The target is a DUF2187 domain-containing protein from Acinetobacter.

Target sequence: MELESTEDFLIGDTVVLDTAVLSATLKPFEGIYNVLEVYENTVCVLIELGTLTLNKKFVRHATVAELHAKRRLTEAEHAVAEVS

Starting nanobody, numbered sequentially along the chain: EVQLVESGGGVVQPGGSLRLSCAASGFTIGRQVTYWYRQAAGIERELIASIGRDGSTDYVDSVKGRFTISRDNSENTMYLQMNSLRAEDTGLYYCAKDPDIVIDDSGRIRPELYWGQGTLVTVSS

Modelled complex:
Amino acid sequence: MELESTEDFLIGDTVVLDTAVLSATLKPFEGIYNVLEVYENTVCVLIELGTLTLNKKFVRHATVAELHAKRRLTEAEHAVAEVS
Amino acid sequence: EVQLVESGGGVVQPGGSLRLSCAASGFTIGRQVTYWYRQAAGIERELIASIGRDGSTDYVDSVKGRFTISRDNSENTMYLQMNSLRAEDTGLYYCAKDPDIVIDDSGRIRPELYWGQGTLVTVSS
């Protein structure tokens, strides 16, 4: 069974790229990004040298820990942040 | 879908003025960097002006003080006010959106560039 993202995105949202599926491709995009446009199946986010458009299933909202760290955190890093 | 449509070109005398429009759809013009380019016959397109996400503007030296880029977010439209036109300003004028990187579902990365069809400005001497 294939799971689809059910997250809704709005212009101005803070997001990270979810590396669960396209880990190698998305790994270099470690930042927190702002949503600039929302389309039917994709979102466009602001990056340093332009914009990046990709399917909503590769994007999720940044967590509080990630907002504080100013980058995407791994599952292990989230576990440490929550225990602290 | 991103589209850009230029209008407002025409024939003017040297020293005259024109205002070009760039109507945008499929993105919010006030949240993107957008550009004006021009192309004279037989040469490559030349970047002439830009307006940043924060509203800051930049110009090449050949048009500074004569051309003004602006936008109206309520109309989703960018403008180029061209004053003191010279014969050298003759050309096809294009607006463009900031480059986009697209990542498809298979993980392939490709750049996308969005241009309008252009509007012709002729400065007849």
């Amino acid at each position: 069974m294939e799971l689809e993202s059910t997250e809704d995105f709005l212009i101005g949202d803070t997001v990270v790229l979810d590396t669960a599926v396209l880990s190698a491709t998305l790994k270099p995009f470690e930042g927190i990004y702002n949503v600039l446009e929302v389309y039917e199946n994709t979102v466009c986010v602001l990056i340093e040298l332009g914009t990046l458009t990709l399917n909503k299933k590769f994007v999720r909202h940044a967590t509080v820990a990630e907002l504080h760290a100013k980058r995407r955190l791994t599952e292990a890093e989230h576990a440490v942040a929550e225990v602290s | 879908e991103v589209q850009l449509v230029e209008s407002g070109g025409g024939v003017v005398q040297p020293g005259g003025s024109l205002r070009l429009s760039c109507a945008a759809s499929g993105f919010t013009i006030g949240r993107q960097v957008t550009y004006w380019y021009r192309q004279a016959a037989g040469i490559e397109r030349e970047l002439i002006a830009s307006i940043g996400r924060d509203g800051s503007t930049d110009y090449v030296d050949s048009v500074k003080g004569r051309f003004t880029i602006s936008r109206d977010n309520s109309e989703n439209t960018m403008y180029l006010q061209m004053n003191s036109l010279r014969a050298e300003d003759t050309g096809l004028y294009y607006c463009a959106k900031d480059p986009d990187i697209v990542i498809d579902d298979s993980g392939r990365i490709r750049p996308e560039l969005y241009w309008g069809q252009g509007t012709l400005v002729t400065v007849s001497s």

Every structure and outcome here is computed, and none comes from a binding experiment.

Problem: With the starting nanobody as the baseline, what do R53L in CDR2 and D100T in CDR3 do?

Solution: They are expected to hurt badly. Binder Arg53 originally rests against target Leu46, while binder Asp100 hydrogen-bonds to target Thr51, Thr53 and nearby backbone. The candidate has no reliable placement, so its new contacts are unknown.

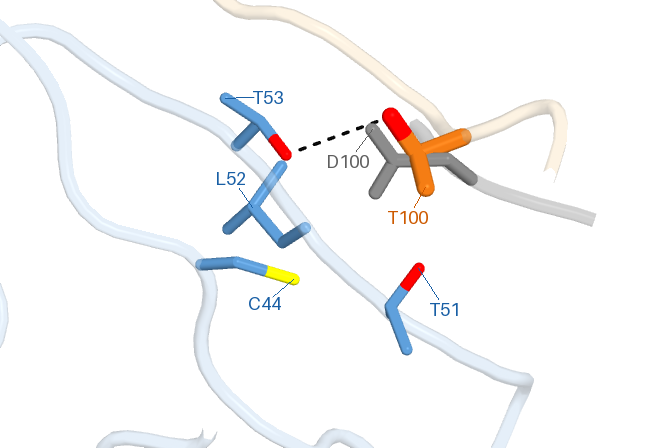
D100T, with the old side chain in gray, the new one in orange, and target Cys44, Thr51, Leu52 and Thr53 in blue. Only one of the repeated predictions is pictured each time, with dashes for its possible hydrogen bonds; the text follows the consensus of the predictions, so the two can differ.

Problem: What about R31L in CDR1 with D100H?

Solution: This candidate comes out far behind in the prediction and cannot be placed with confidence. Binder Arg31 originally touches target Ile11. A bulky histidine may not reproduce aspartate's hydrogen bonds, though neither replacement is tested alone.

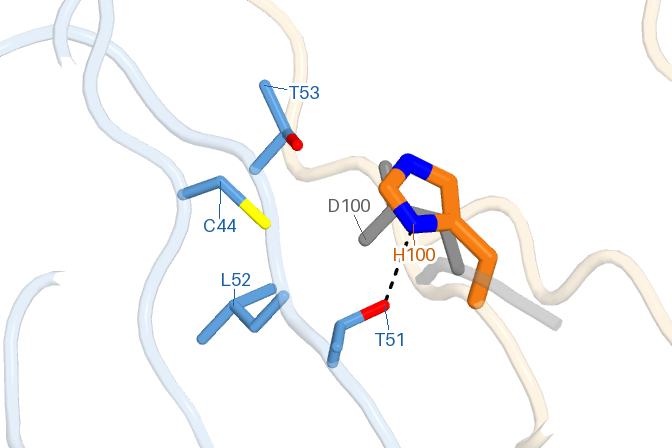
D100H beside target Thr51, Leu52 and Thr53.

Problem: How do F27K in CDR1 and D105Q in CDR3 fare?

Solution: The modelled interface deteriorates sharply, leaving the binding mode uncertain. In the baseline, Phe27 lies against target Glu37 and Asp105 forms a salt bridge with target Lys57. Losing either the ring or the negative charge could be responsible.

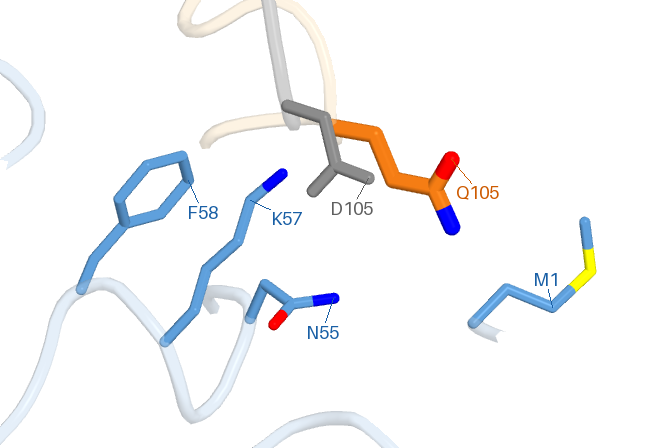
D105Q near target Asn55, Lys57 and Phe58.

Problem: What happens with K97Y and D98N, early in CDR3?

Solution: The pair is expected to hurt greatly, and no dependable complex emerges. Binder Lys97 and Asp98 only graze target Thr51 and Gly50, respectively, so direct contacts do not explain the loss.

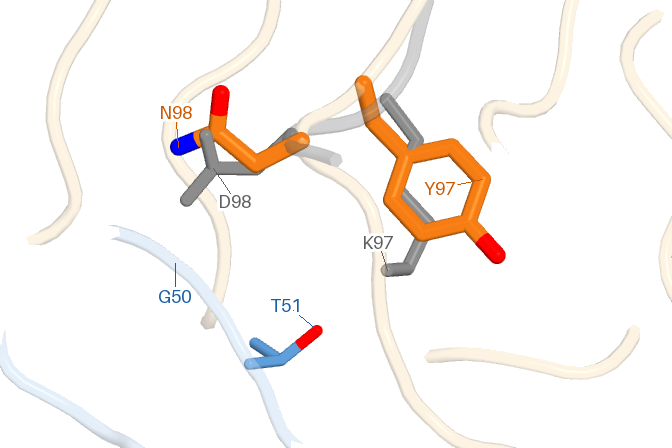
K97Y and D98N, laid onto the baseline's pose, near target Gly50 and Thr51.

Problem: What if R31L is paired with G107A in CDR3?

Solution: The candidate comes out behind in the prediction, with its position unresolved. The backbone of binder Gly107 originally hydrogen-bonds to Thr25 in a target helix. An added methyl might disturb that approach, but its effect cannot be separated from R31L.

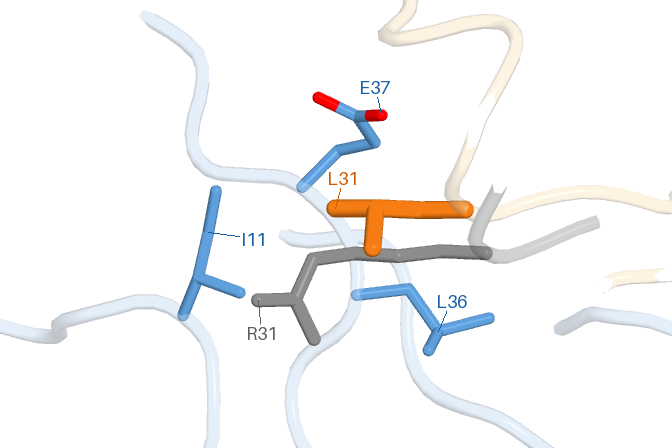
R31L with target Ile11, Leu36 and Glu37.

Problem: How does the interface respond to Q32W in CDR1 and I109Y in CDR3?

Solution: It deteriorates severely in the model, which yields no trustworthy arrangement. Binder Gln32 originally skims target Leu36, Glu37, Cys44 and Thr51, and binder Ile109 sits against target Thr25. Either aromatic replacement may be too large.

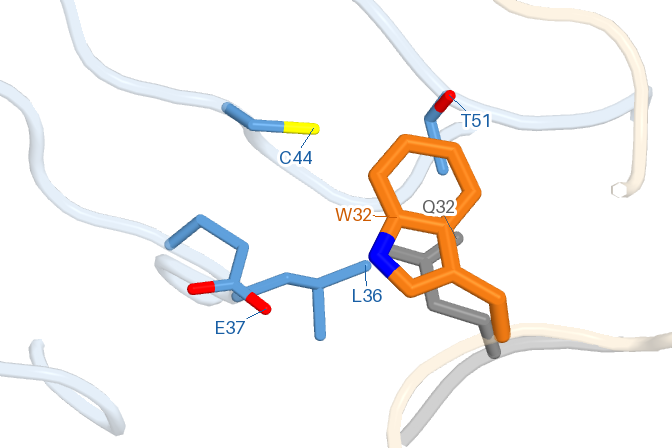
Q32W among target Leu36, Glu37, Cys44 and Thr51.

Problem: What does P99L in CDR3 do alone?

Solution: It is expected to hurt badly. Binder Pro99 hydrogen-bonds through its backbone to target Thr51, whereas the leucine candidate finds no convincing placement. Proline's rigidity may support the loop in this particular sequence background.

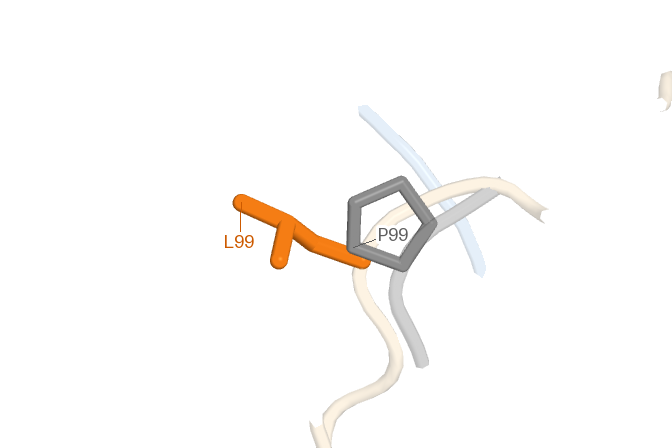
P99L, with no target residue close enough to be drawn.

Problem: What comes of two conservative replacements, T28S in CDR1 and D98E?

Solution: The modelled interface improves, and both enter the baseline. Binder Ser28 keeps its backbone hydrogen bond to target Glu37, though threonine's side-chain bond is absent here. The longer Glu98 now reaches target Thr51, and binder Arg31 gains a salt bridge to target Glu37. Glutamate's reach is a plausible contributor, but it is not isolated.

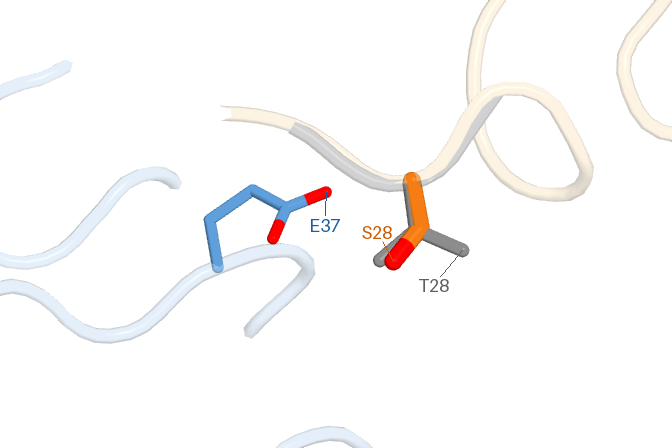
T28S beside target Glu37.

Problem: How do S28K and the CDR3 replacement I101L compare with this baseline?

Solution: They come out behind in the prediction. Binder Lys28 keeps the backbone bond to target Glu37 without gaining a salt bridge. Leu101 preserves backbone pairing with target Thr51 and Thr53 and contact with Leu52, but loses isoleucine's contact with target Ile47. Side-chain branching may matter here.

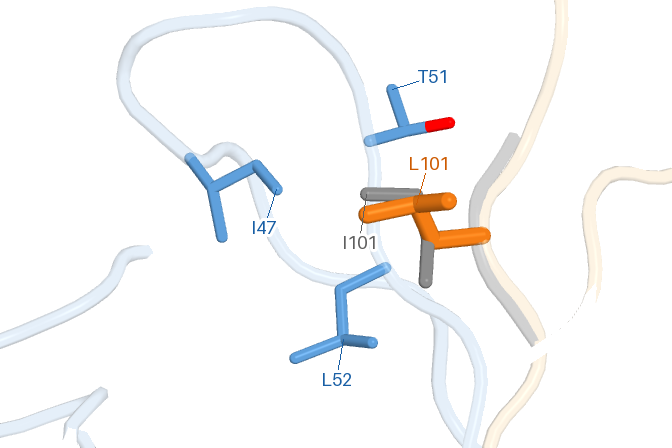
I101L near target Ile47, Thr51 and Leu52.

Problem: What is the effect of R31V alone?

Solution: It is expected to help, and it joins the baseline. Binder Arg31 touches target Ile11, hydrogen-bonds to the Leu36 backbone and forms a salt bridge with Glu37. Valine instead nestles against target Leu36 and Glu37, and binder Gln32 also settles onto that leucine. Compact nonpolar packing seems to suit this strand better than a flexible, charged chain that is costly to immobilize.

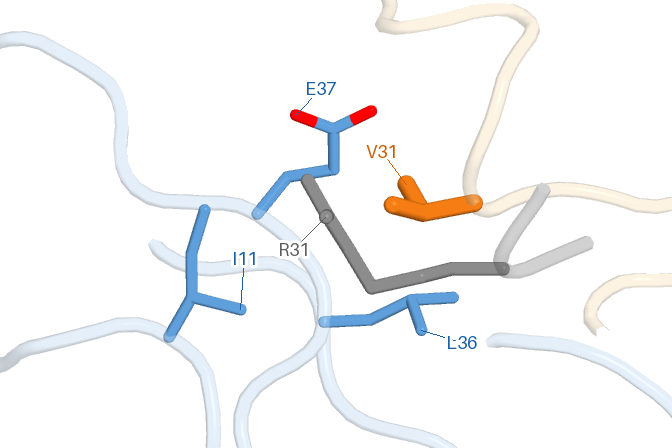
R31V beside target Ile11, Leu36 and Glu37.

Problem: What follows from D100T with S106V, both in CDR3?

Solution: The modelled interface deteriorates. Binder Thr100 keeps a hydrogen bond to target Thr51 but loses those to Thr53 and the Leu52 backbone, suggesting that a hydroxyl cannot substitute for the carboxylate. Val106, like serine, only brushes target Leu22. The salt bridge from binder Asp105 to target Lys57 also disappears.

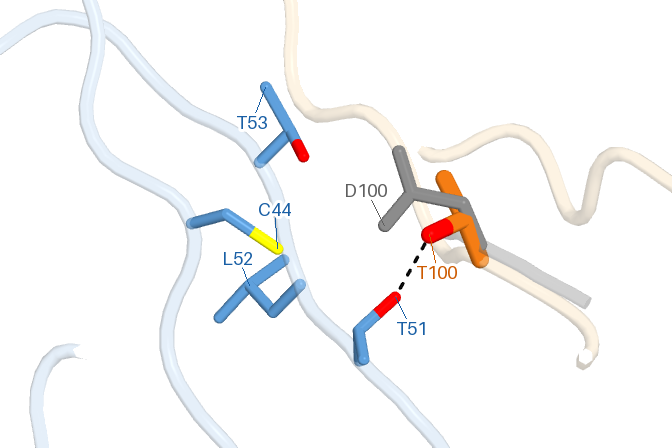
D100T alongside target Thr51, Leu52 and Thr53.

Problem: How does Q32H fare together with P99L?

Solution: The candidate comes out ahead in the prediction and becomes the baseline. Binder His32 trades glutamine's contact with target Leu36 for a hydrogen bond to Glu37, while Leu99 pairs backbone to backbone with target Thr51. Since P99L alone fares badly in the starting sequence, its effect probably depends on His32 or the other replacements now present.

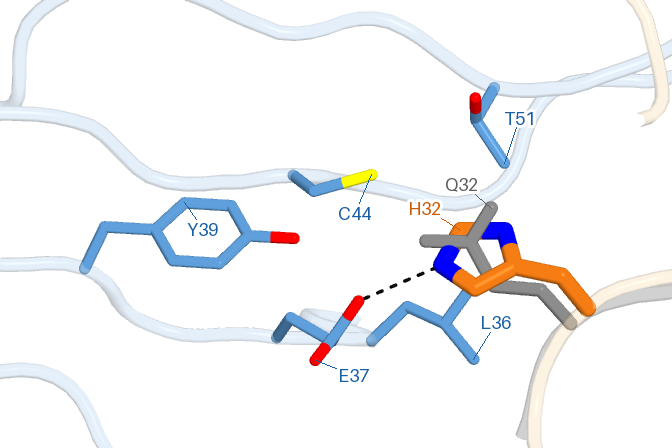
Q32H among target Leu36, Glu37, Tyr39, Cys44 and Thr51.

Problem: What if L99P restores the proline, alongside E98Q?

Solution: The pair is expected to hurt greatly. Binder Gln98 sits more snugly against target Gly50 and Thr51 than glutamate does, Pro99 keeps the backbone pairing, and binder Arg53 and Asp100 gain contacts. These contacts do not explain the result, which might reflect the lost charge or altered loop geometry.

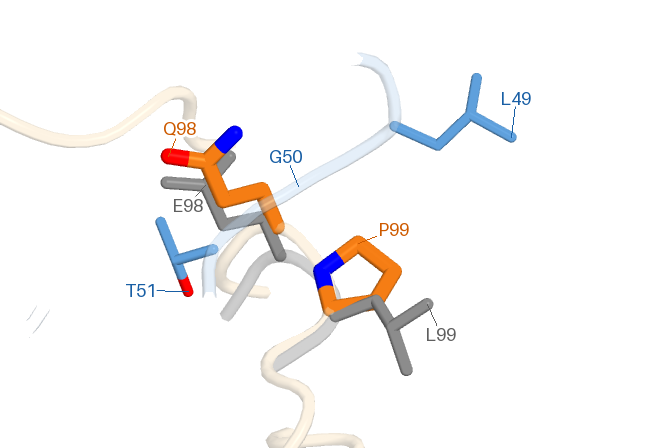
L99P and E98Q near target Leu49, Gly50 and Thr51.

Problem: Where do S28D and I109L leave the design?

Solution: It stays about level in the prediction, so the baseline stands. Binder Asp28 keeps the backbone bond to target Glu37, but swaps the side-chain bond serine now makes for a nearby like charge. Leu109 touches target Phe29 as well as Thr25, while binder Ile103 loses that phenylalanine. Gains and losses may cancel.

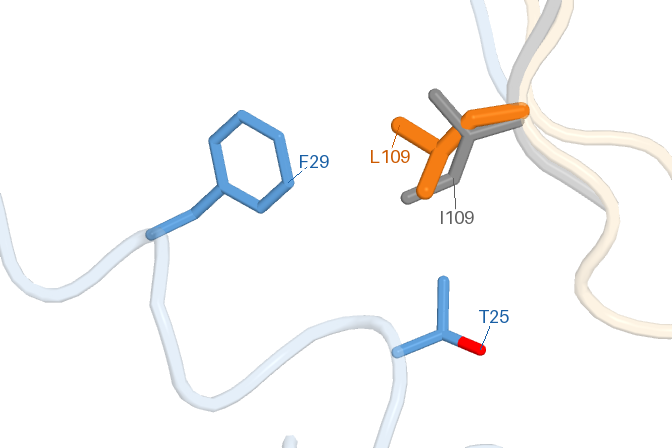
I109L beside target Thr25 and Phe29.

Problem: What happens when E98H and I101F bring rings into CDR3?

Solution: The modelled interface deteriorates sharply. Binder His98 leans on target Gly50, which glutamate only skims. Phe101 retains the backbone pairing but shifts its packing from target Leu52 to Ile47, and binder Ile103 loses target Phe29. Disturbed hydrophobic packing and the missing acid are both possible causes.

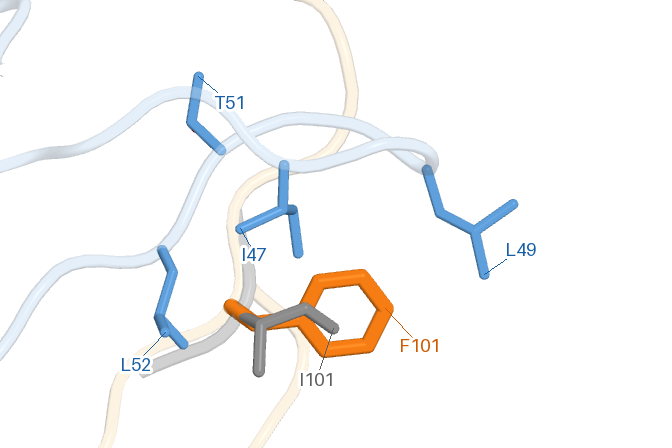
I101F among target Ile47, Leu49, Thr51 and Leu52.

Problem: What does V31L do by itself?

Solution: The modelled interface is essentially unchanged, and valine stays. Leucine covers the same target residues, Leu36 and Glu37. This tolerance hints that the earlier R31L candidates suffer mainly from their partner replacements.

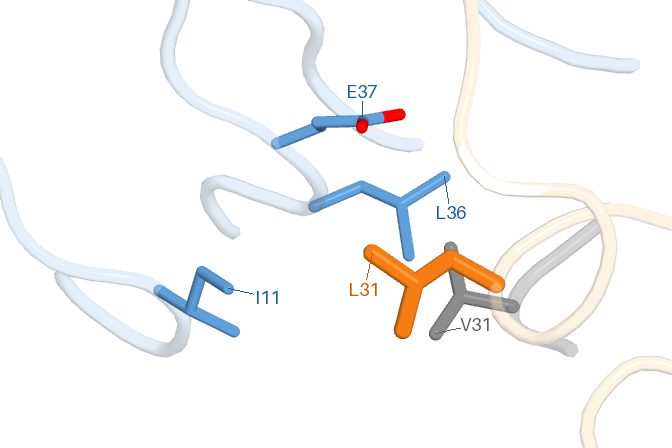
V31L near target Ile11, Leu36 and Glu37.

Problem: How do R53A and I101H fare together?

Solution: They come out behind in the prediction. Binder Ala53 gives up arginine's contact with target Leu46. His101 keeps the backbone pairing and target Leu52, adding contact with Ile47 and a bond to the Thr51 backbone. CDR1 contacts rearrange, and binder Ile103 again loses target Phe29. The lost packing, or a polar ring among nonpolar neighbors, may outweigh the additions.

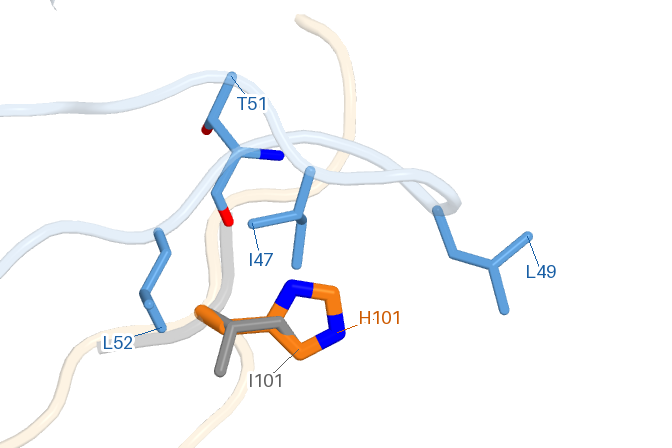
I101H with target Ile47, Leu49, Thr51 and Leu52.

Problem: What is the effect of restoring threonine with S28T?

Solution: It is expected to make little difference, and serine stays. Both residues hydrogen-bond to target Glu37 through backbone and side chain. This points to D98E as the likelier source of the earlier paired gain, although the background has since changed.

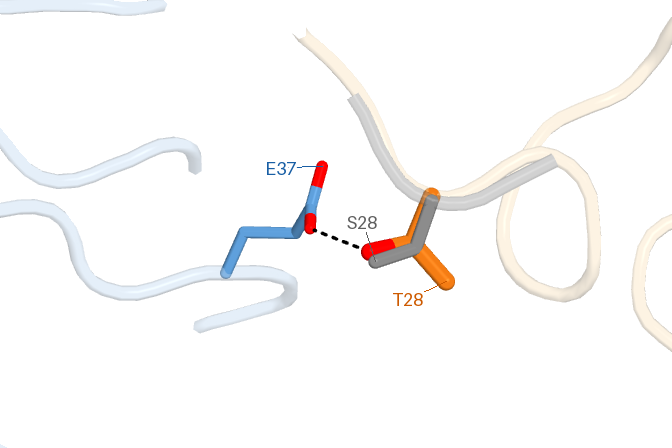
S28T beside target Glu37.

The best design overall carries T28S, R31V, Q32H, D98E and P99L. It comes out far ahead of the start in the prediction, with a confidently modelled interface.

Final sequence: EVQLVESGGGVVQPGGSLRLSCAASGFSIGVHVTYWYRQAAGIERELIASIGRDGSTDYVDSVKGRFTISRDNSENTMYLQMNSLRAEDTGLYYCAKELDIVIDDSGRIRPELYWGQGTLVTVSS

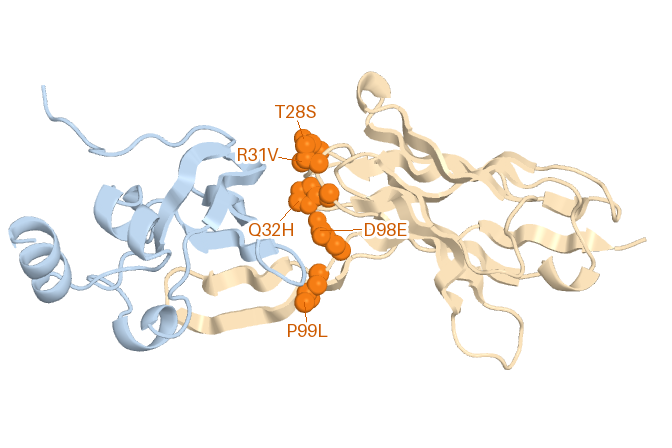
The whole final complex, with the target in pale blue, the binder in pale orange and the side chains that differ from the start as orange spheres.

The predictions favor a CDR3 that pairs with the target strand from Thr51 to Thr53, using the backbones of binder residues 99, 101 and 103. They favor aspartate at binder position 100 to hydrogen-bond with those threonines, and isoleucine at 101 against target Leu52. Binder Ile103 supplies nonpolar packing against target Thr25, Leu26, Phe29, Leu52 and Leu54. Further along, Asp105 pairs with target Lys57, while Gly107 and an aliphatic residue at 109 meet target Thr25. Glutamate appears preferred at binder position 98, and leucine at 99 is favored only in the later context.

Around target Leu36 and Glu37, the models favor valine or leucine at binder position 31 and accommodate a hydrogen-bonding histidine at 32, with serine or threonine equally suitable at 28. In CDR2, Arg53 covers target Leu46.

The predictions argue against removing the binder's acids at 98, 100 or 105, replacing Arg53 or Ile101, or placing large aromatics at 32 or 109. Each of those warnings rests on paired replacements, so the cost of any one change remains uncertain.